# A nanobody against a RelE/ParE family toxin

A phenylalanine on a short strand was the only aromatic residue in this site on a type II toxin-antitoxin RelE/ParE family toxin from Hyphomicrobium sp. Beside it, helices presented aliphatic side chains bordered by acidic ones. Every structure and outcome described here was computed rather than measured.

Target sequence: MRIEFAAAAERELDEVVSYFEARRPGLGLAFAAEVASAVARIEQYPNARQSLSGGTRRCLLRKFEYGLVYQVRGDVATVYAVMHLRRRPTYWRSRLDTK

Starting nanobody (VHH): EVQLVESGGGLVQAGDSLRLSCTASGRTFSTSSMAWFRQAPGKEREFVSVIKWSDGRTDYADSVRGRFSISADSAKNTVYLQMNSLKPEDTAVYYCAVLLPLLGIRSNYEQFVLHWGQGTQVTVSS

Structure prediction before any mutation:
Amino acid sequence: MRIEFAAAAERELDEVVSYFEARRPGLGLAFAAEVASAVARIEQYPNARQSLSGGTRRCLLRKFEYGLVYQVRGDVATVYAVMHLRRRPTYWRSRLDTK
Amino acid sequence: EVQLVESGGGLVQAGDSLRLSCTASGRTFSTSSMAWFRQAPGKEREFVSVIKWSDGRTDYADSVRGRFSISADSAKNTVYLQMNSLKPEDTAVYYCAVLLPLLGIRSNYEQFVLHWGQGTQVTVSS
Repeated sequence: MRIEFAAAAERELDEVVSYFEARRPGLGLAFAAEVASAVARIEQYPNARQSLSGGTRRCLLRKFEYGLVYQVRGDVATVYAVMHLRRRPTYWRSRLDTK
Repeated sequence: EVQLVESGGGLVQAGDSLRLSCTASGRTFSTSSMAWFRQAPGKEREFVSVIKWSDGRTDYADSVRGRFSISADSAKNTVYLQMNSLKPEDTAVYYCAVLLPLLGIRSNYEQFVLHWGQGTQVTVSS
């Protein structure tokens, strides 16, 4: 299983990491470590999570109120959002139409 | 499962150049960051260089900046480390790694590693 990040999800990852690091040195690193852990879980169990609309799934981070929104096609899982769980659950949907 | 295969290590003399290669076996990581780390005997593994596949941005440890150059060939699913002006202090096992597509947080890149390669030995004699 290969993991990819769509451009919008990469930007969100950078933004959230920067946000937490600005709040406290080291907090952005902790967030990134939690994202790495979530990616590992997606790689190991790509289809274990409940499907959302559009064939997407969400993997929750353990220590932050965020989730990775992703879609599996073949042997590739593409992360379309690094999503704060209090956002509208579908704000990322248009990203499925772009590469 | 991701496999990373490093090659190009060997024994060289101080002042020589060497190019390392790292290929992701049968898979692509065109939207990740790829990095080189190294570990000398008896020392902790340290960051060497990173490239972000999506935009080609790079970063380097201060000890290698200006001497080493990282590059990528997405068609071959391969990352290179060109090591120029080698010093005995560069002697180490060099590891390729796949990372989250991040750069620039205090050079603490090891926390972003998703997968490690097996390593290739580089030995620089004086």

Numbering is sequential along each chain and follows no antibody scheme. At the start, the binder's CDR1 lay against the strand carrying target Phe5, CDR2 met target Glu10 and Asp14, and CDR3 covered the helices. Each variant was made from the reference, the best design so far, and compared with it.

## CDR3 along the alanine-rich helix

The binder mutation Leu114→Glu ranked far worse than the starting design. Leucine had rested on target Ala36 and Val39, whereas the variant could not be placed reliably. A carboxylate probably paid to shed water there and found no partner in return.

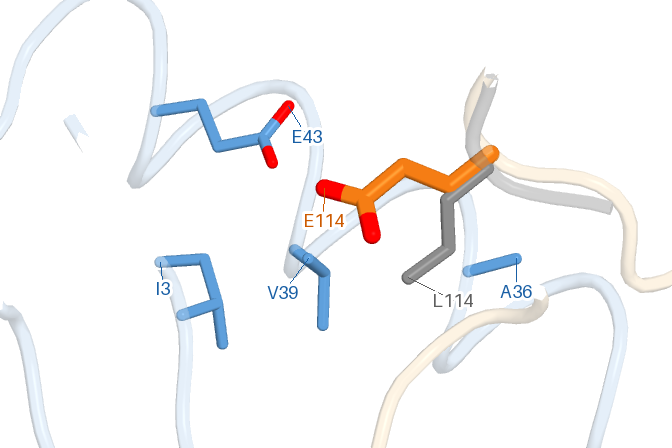
Leu114→Glu overlaid on the earlier pose, with the old side chain gray, the new one orange, and target Ile3, Ala36, Val39 and Glu43 blue. These views use one predicted model apiece and draw its polar contacts as dashes; only those that persist from model to model count as bonds in the text.

Leu100→Ile with Phe112→Leu was predicted to bind more tightly and became the reference. Ile100 kept target Ala32, Val35 and Ala36 but left Phe5, while Leu112 kept Ala32 but left Leu29. Binder Thr28 also parted from target Arg2. These losses did not explain the gain, and neither mutation could be credited alone.

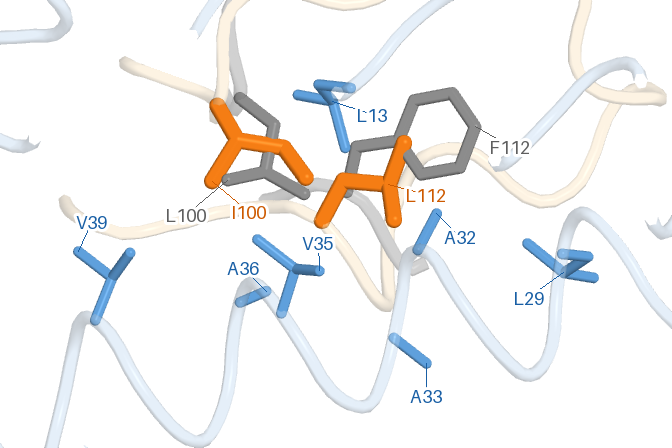
Leu100→Ile and Phe112→Leu beside target Leu29, Ala32, Val35 and Ala36.

Thr31→Arg with Leu114→Tyr ranked about the same and was not kept. Arg31 still touched target Phe5 but lacked threonine's hydrogen bond to its backbone and the contact with Glu4. Tyr114 reached beyond target Val39 to Ile3 and Ala40, and binder Ile100 gained target Phe5 and Leu13. Added packing may have offset the lost bond.

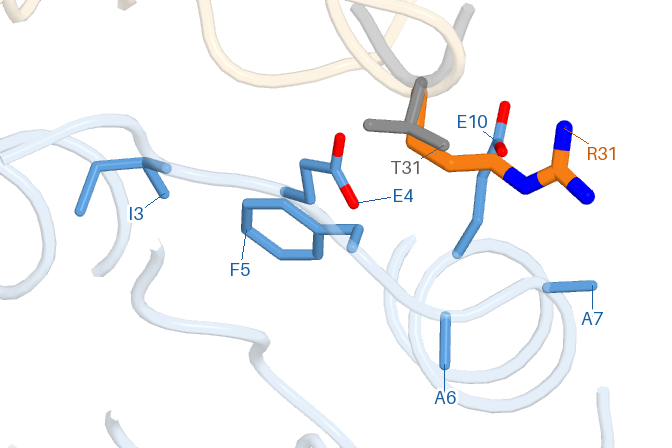
Thr31→Arg beside target Ile3, Glu4, Phe5 and Glu10.

The variant carrying Arg106→Asn and Leu114→Met was predicted to bind more weakly. Arg106 had made no lasting contact, and asparagine only grazed target Leu29. Methionine met target Val39 just as leucine had, so the contacts left the decline unexplained.

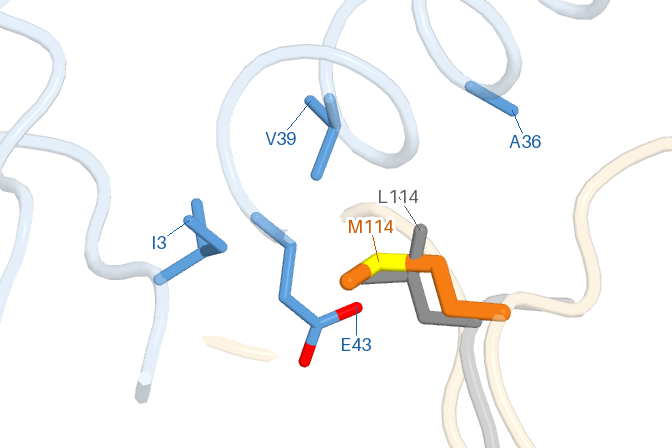
Leu114→Met beside target Ile3, Ala36, Val39 and Glu43.

Combining Ile100→Leu with Gly104→Ser gave a design that ranked worse. Leu100 regained target Phe5, and Ser104 brushed target Asp14, Val17 and Ser18 where glycine had no steady partner, but binder Leu112 lost target Ala32. Either isoleucine's shape suited the helix better or the loop benefited from glycine's backbone freedom; both remained only possibilities.

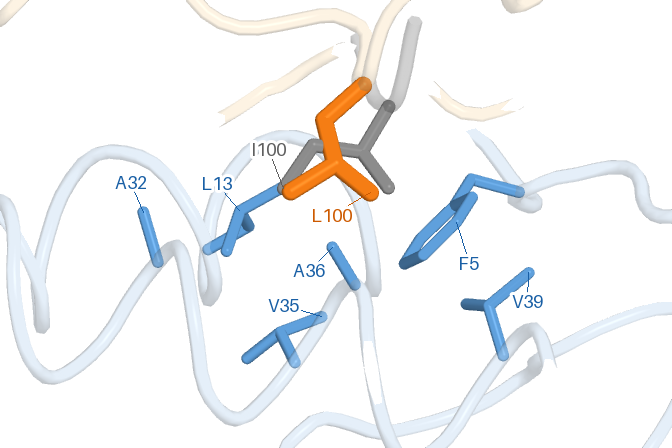
Ile100→Leu among target Phe5, Ala32, Val35 and Ala36.

## The strand and the central nonpolar patch

Thr31→Asp with Leu112→Phe was predicted to bind far more weakly. Asp31 gave up the hydrogen bond to target Phe5 and brought a negative charge close to target Glu4. Phe112 spread over target Leu29, Ala32 and Ala33, but binder Leu102 lost target Leu13 and Asp14. Charge repulsion was a plausible contributor.

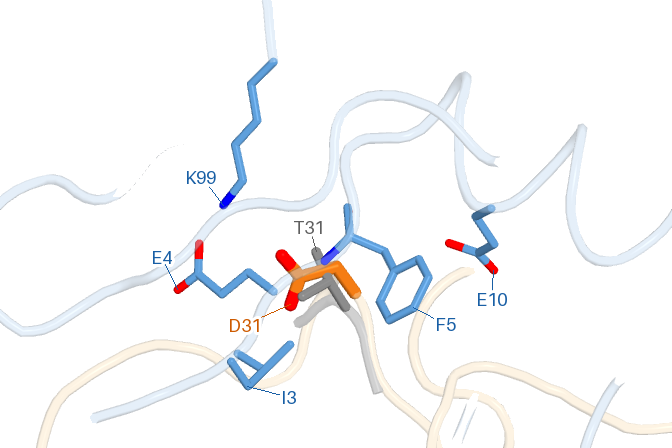
Thr31→Asp beside target Glu4, Phe5 and Glu10.

Together, Leu102→Lys and His115→Arg ranked far worse. Leu102 had covered target Leu13, Asp14 and Val17, and His115 had hydrogen-bonded to target Glu43. Although both new cations had acids nearby, no dependable binding geometry emerged. Burying lysine's charge or accommodating the longer arginine may have been costly.

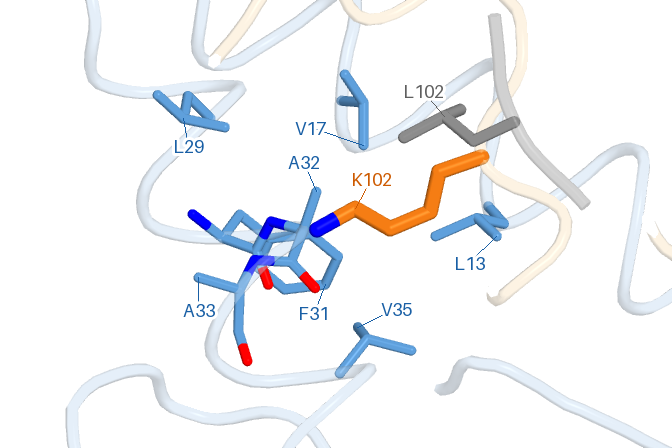
Leu102→Lys overlaid on the earlier pose near target Leu13, Val17 and Ala32.

With Ile105→Ser and Leu112→Phe, the nanobody was predicted to bind far worse. Ile105 had lain against target Val17 and Leu29, and Leu112 against Ala32, but the variant's position was uncertain. A small, polar serine would probably cover that surface poorly, though the phenylalanine may also have contributed.

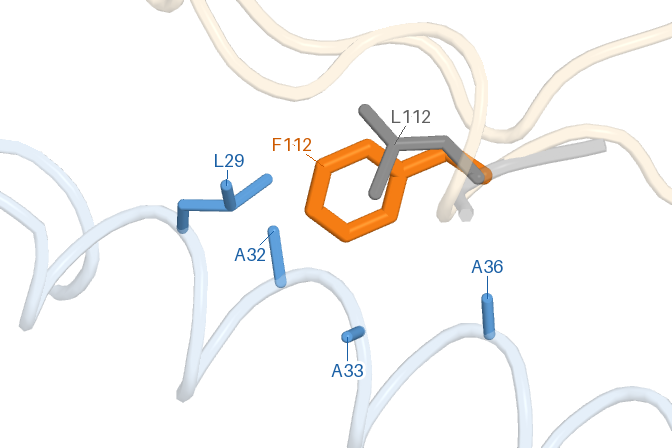
Leu112→Phe overlaid on the earlier pose near target Leu29, Ala32, Ala33 and Ala36.

Thr31→Gly with Leu102→Ile left the ranking essentially unchanged, and the reference stood. Gly31 lost threonine's packing but hydrogen-bonded to target Phe5 from backbone to backbone, which requires no side chain. Ile102 retained target Leu13, Asp14 and Val17, so both positions apparently kept their main roles.

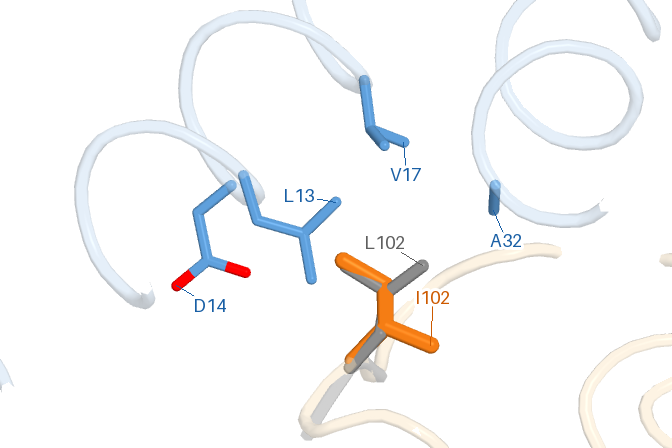
Leu102→Ile beside target Leu13, Asp14, Val17 and Ala32.

## The acidic helix and its surroundings

Lys52→Phe, on its own, ranked far worse. Lysine had formed salt bridges with target Glu10 and Asp14, whereas the ring found no stable contact. The hydrogen bonds from binder Ser54 to target Glu10 and from binder Thr31 to target Phe5 also disappeared. The acidic pair appeared to need a positive partner.

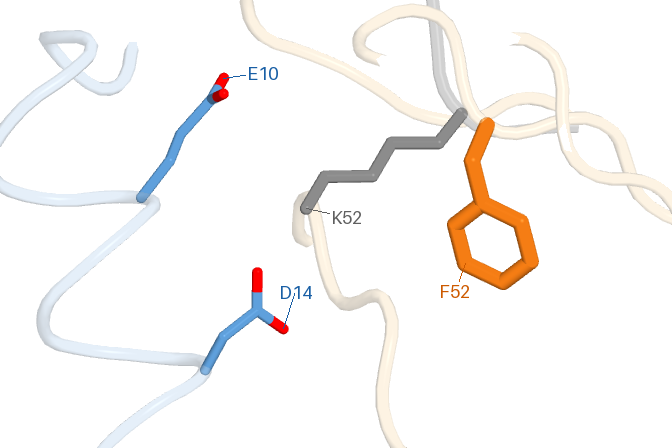
Lys52→Phe opposite target Glu10 and Asp14.

The pairing of Ser54→Pro and Leu112→Tyr was predicted to bind much more weakly. Proline lacked the hydroxyl with which serine could bond to target Glu10, and tyrosine added bulk where leucine had met target Ala32. No trustworthy complex was obtained, and either change could have been responsible.

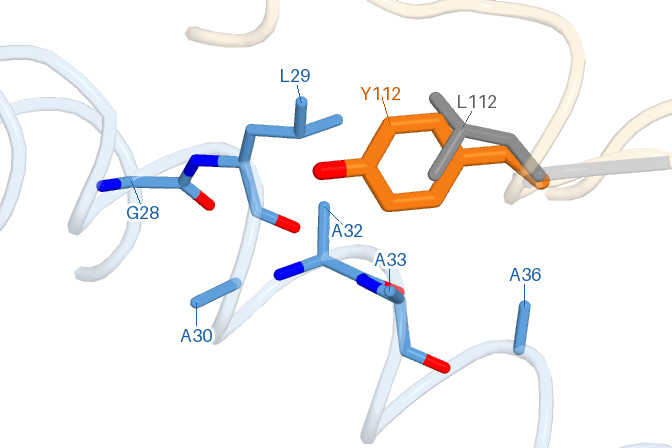
Leu112→Tyr overlaid on the earlier pose near target Leu29, Ala32 and Ala33.

Leu102→Gln ranked about level with the reference and was not carried forward. Glutamine held on to target Val17 but no longer packed against Leu13 or Asp14. This position evidently tolerated a neutral polar side chain, despite leucine's broader contacts.

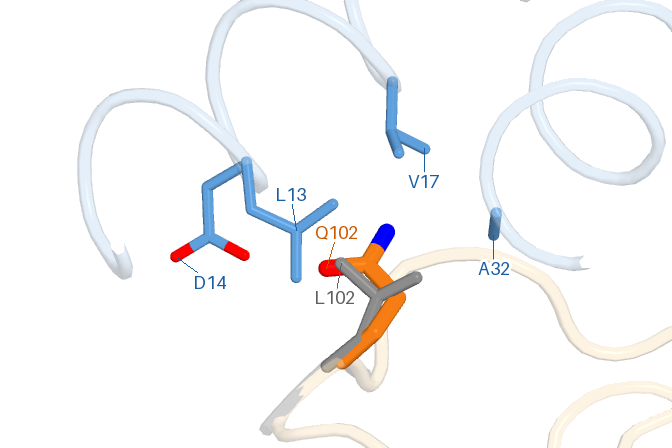
Leu102→Gln beside target Leu13, Asp14, Val17 and Ala32.

Thr31→Phe with Leu102→Ile was predicted to bind worse. Ile102 preserved leucine's contacts, while Phe31 touched target Glu4 but lost both the packing and the hydrogen bond at Phe5. Because Ile102 had been tolerated alongside Gly31, the ring at position 31 was the likelier cause.

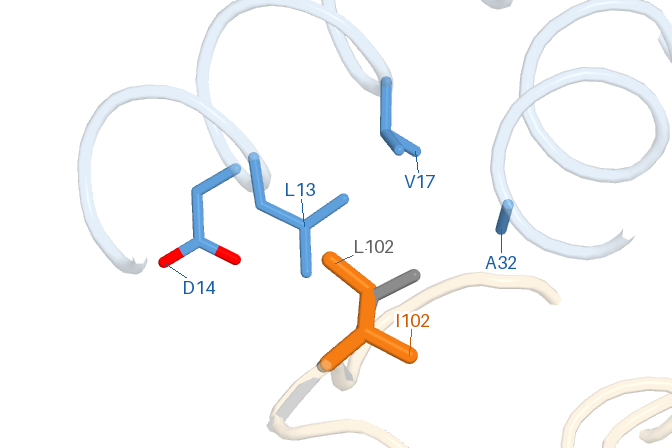
Leu102→Ile with target Leu13, Asp14, Val17 and Ala32.

A variant bearing Lys52→Asn and Pro101→Ile ranked far worse. It removed the charge facing target Glu10 and Asp14, along with a proline that had nestled against target Phe5, Glu10 and Leu13. The nanobody had no well-defined placement, perhaps through lost charge pairing, an altered CDR3 shape, or both.

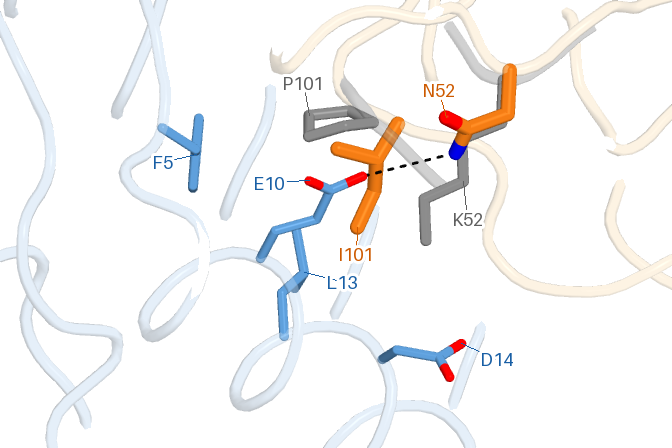
Pro101→Ile and Lys52→Asn overlaid on the earlier pose near target Phe5, Glu10, Leu13 and Asp14.

Lys52→Ala alone was predicted to bind far more weakly. Alanine offered nothing in place of the salt bridges, and binder Leu102 also lost target Asp14. Since small and large neutral replacements had both fared badly, the missing charge was a better explanation than crowding.

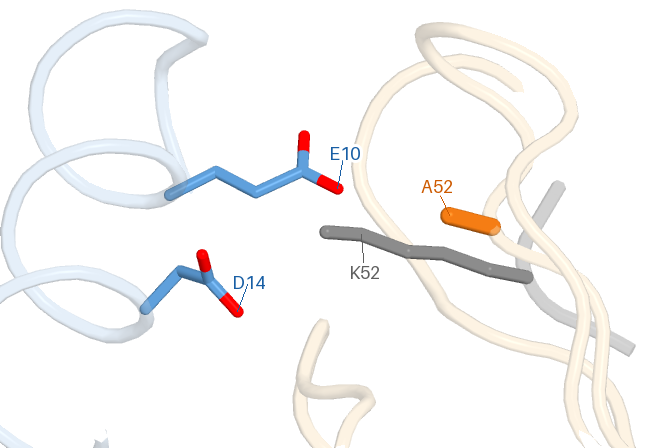
Lys52→Ala opposite target Glu10 and Asp14.

## CDR1 and the rim around target Leu29

Arg27→Asn with Leu112→Phe ranked far worse. Binder Arg27 had leaned on target Arg2 and formed a salt bridge with target Asp75; the variant's contacts could not be assigned reliably. Every variant that put a ring back at 112 fell sharply, but each carried another mutation, and the starting design had accommodated Phe112.

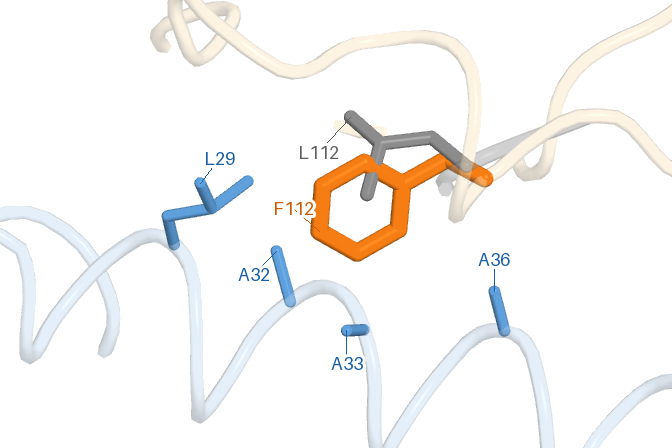
Leu112→Phe superimposed on the earlier pose beside target Leu29, Ala32, Ala33 and Ala36.

The binder mutations Ser32→Ala and Ile105→Phe gave a variant predicted to bind better, and both were carried forward. Binder position 32 had no persistent target contact before or after. Phe105 kept target Val17 and Leu29 and added Gly28, while binder Thr31 lost target Glu4. Glycine leaves room for a ring to lie close to a helix, which may explain the gain, although an indirect effect of the alanine was not excluded.

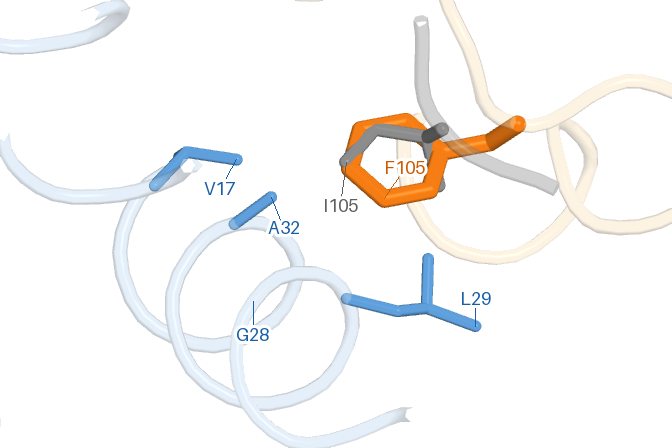
Ile105→Phe beside target Val17, Gly28, Leu29 and Ala32.

Asn108→Gly ranked better than this new reference and replaced it. Asparagine had pressed against target Leu29, which glycine scarcely reached. Binder Thr31 regained target Glu4, but binder Lys52, Phe105 and Gln111 lost target Glu10, Gly28 and Leu29, respectively. The contacts did not account for the improvement; glycine may have eased strain in the loop.

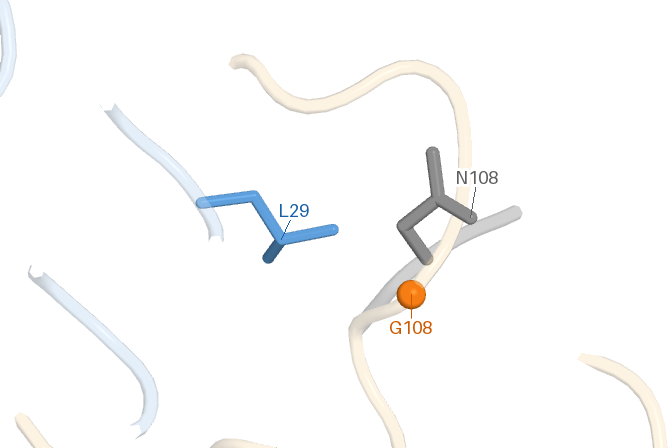
Asn108→Gly beside target Leu29.

## The interface as a whole

The best design carried Ser32→Ala, Leu100→Ile, Ile105→Phe, Asn108→Gly and Phe112→Leu. It ranked far better than the start, and its interface was predicted with confidence.

Final sequence: EVQLVESGGGLVQAGDSLRLSCTASGRTFSTASMAWFRQAPGKEREFVSVIKWSDGRTDYADSVRGRFSISADSAKNTVYLQMNSLKPEDTAVYYCAVLIPLLGFRSGYEQLVLHWGQGTQVTVSS

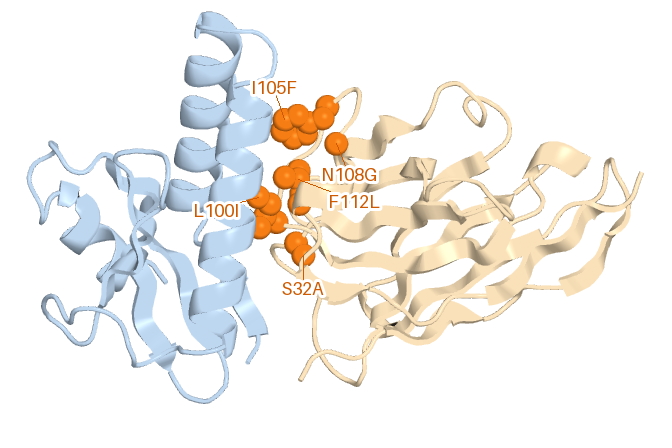
The final complex, with the target pale blue, the binder pale orange and the side chains that differ from the start as orange spheres.

The predictions favored a largely nonpolar CDR3 across the target's helices. Binder Ile100 and Leu114 covered the stretch from target Ala32 to Val39, Pro101 sat against target Phe5 and Leu13, and Leu102, Phe105 and Leu112 shared the patch formed by target Val17, Leu29 and Ala32. Glycine was preferred to asparagine at binder position 108, while position 102 also accepted isoleucine or glutamine.

Around this core, the clearest computed preference was for a positive Lys52 facing target Asp14. The best model also retained hydrogen bonds from binder Thr31 to the backbone of target Phe5, from Ser54 to target Glu10 and from His115 to target Glu43, with Arg27 against target Arg2.

The predictions argued most directly against a neutral residue at binder position 52 or an acid at 114. On the weaker evidence of paired mutations, they also disfavored aspartate or phenylalanine at 31, serine at 105, rings at 112, lysine at 102 together with arginine at 115, and replacement of Arg27, Ser54 or Pro101.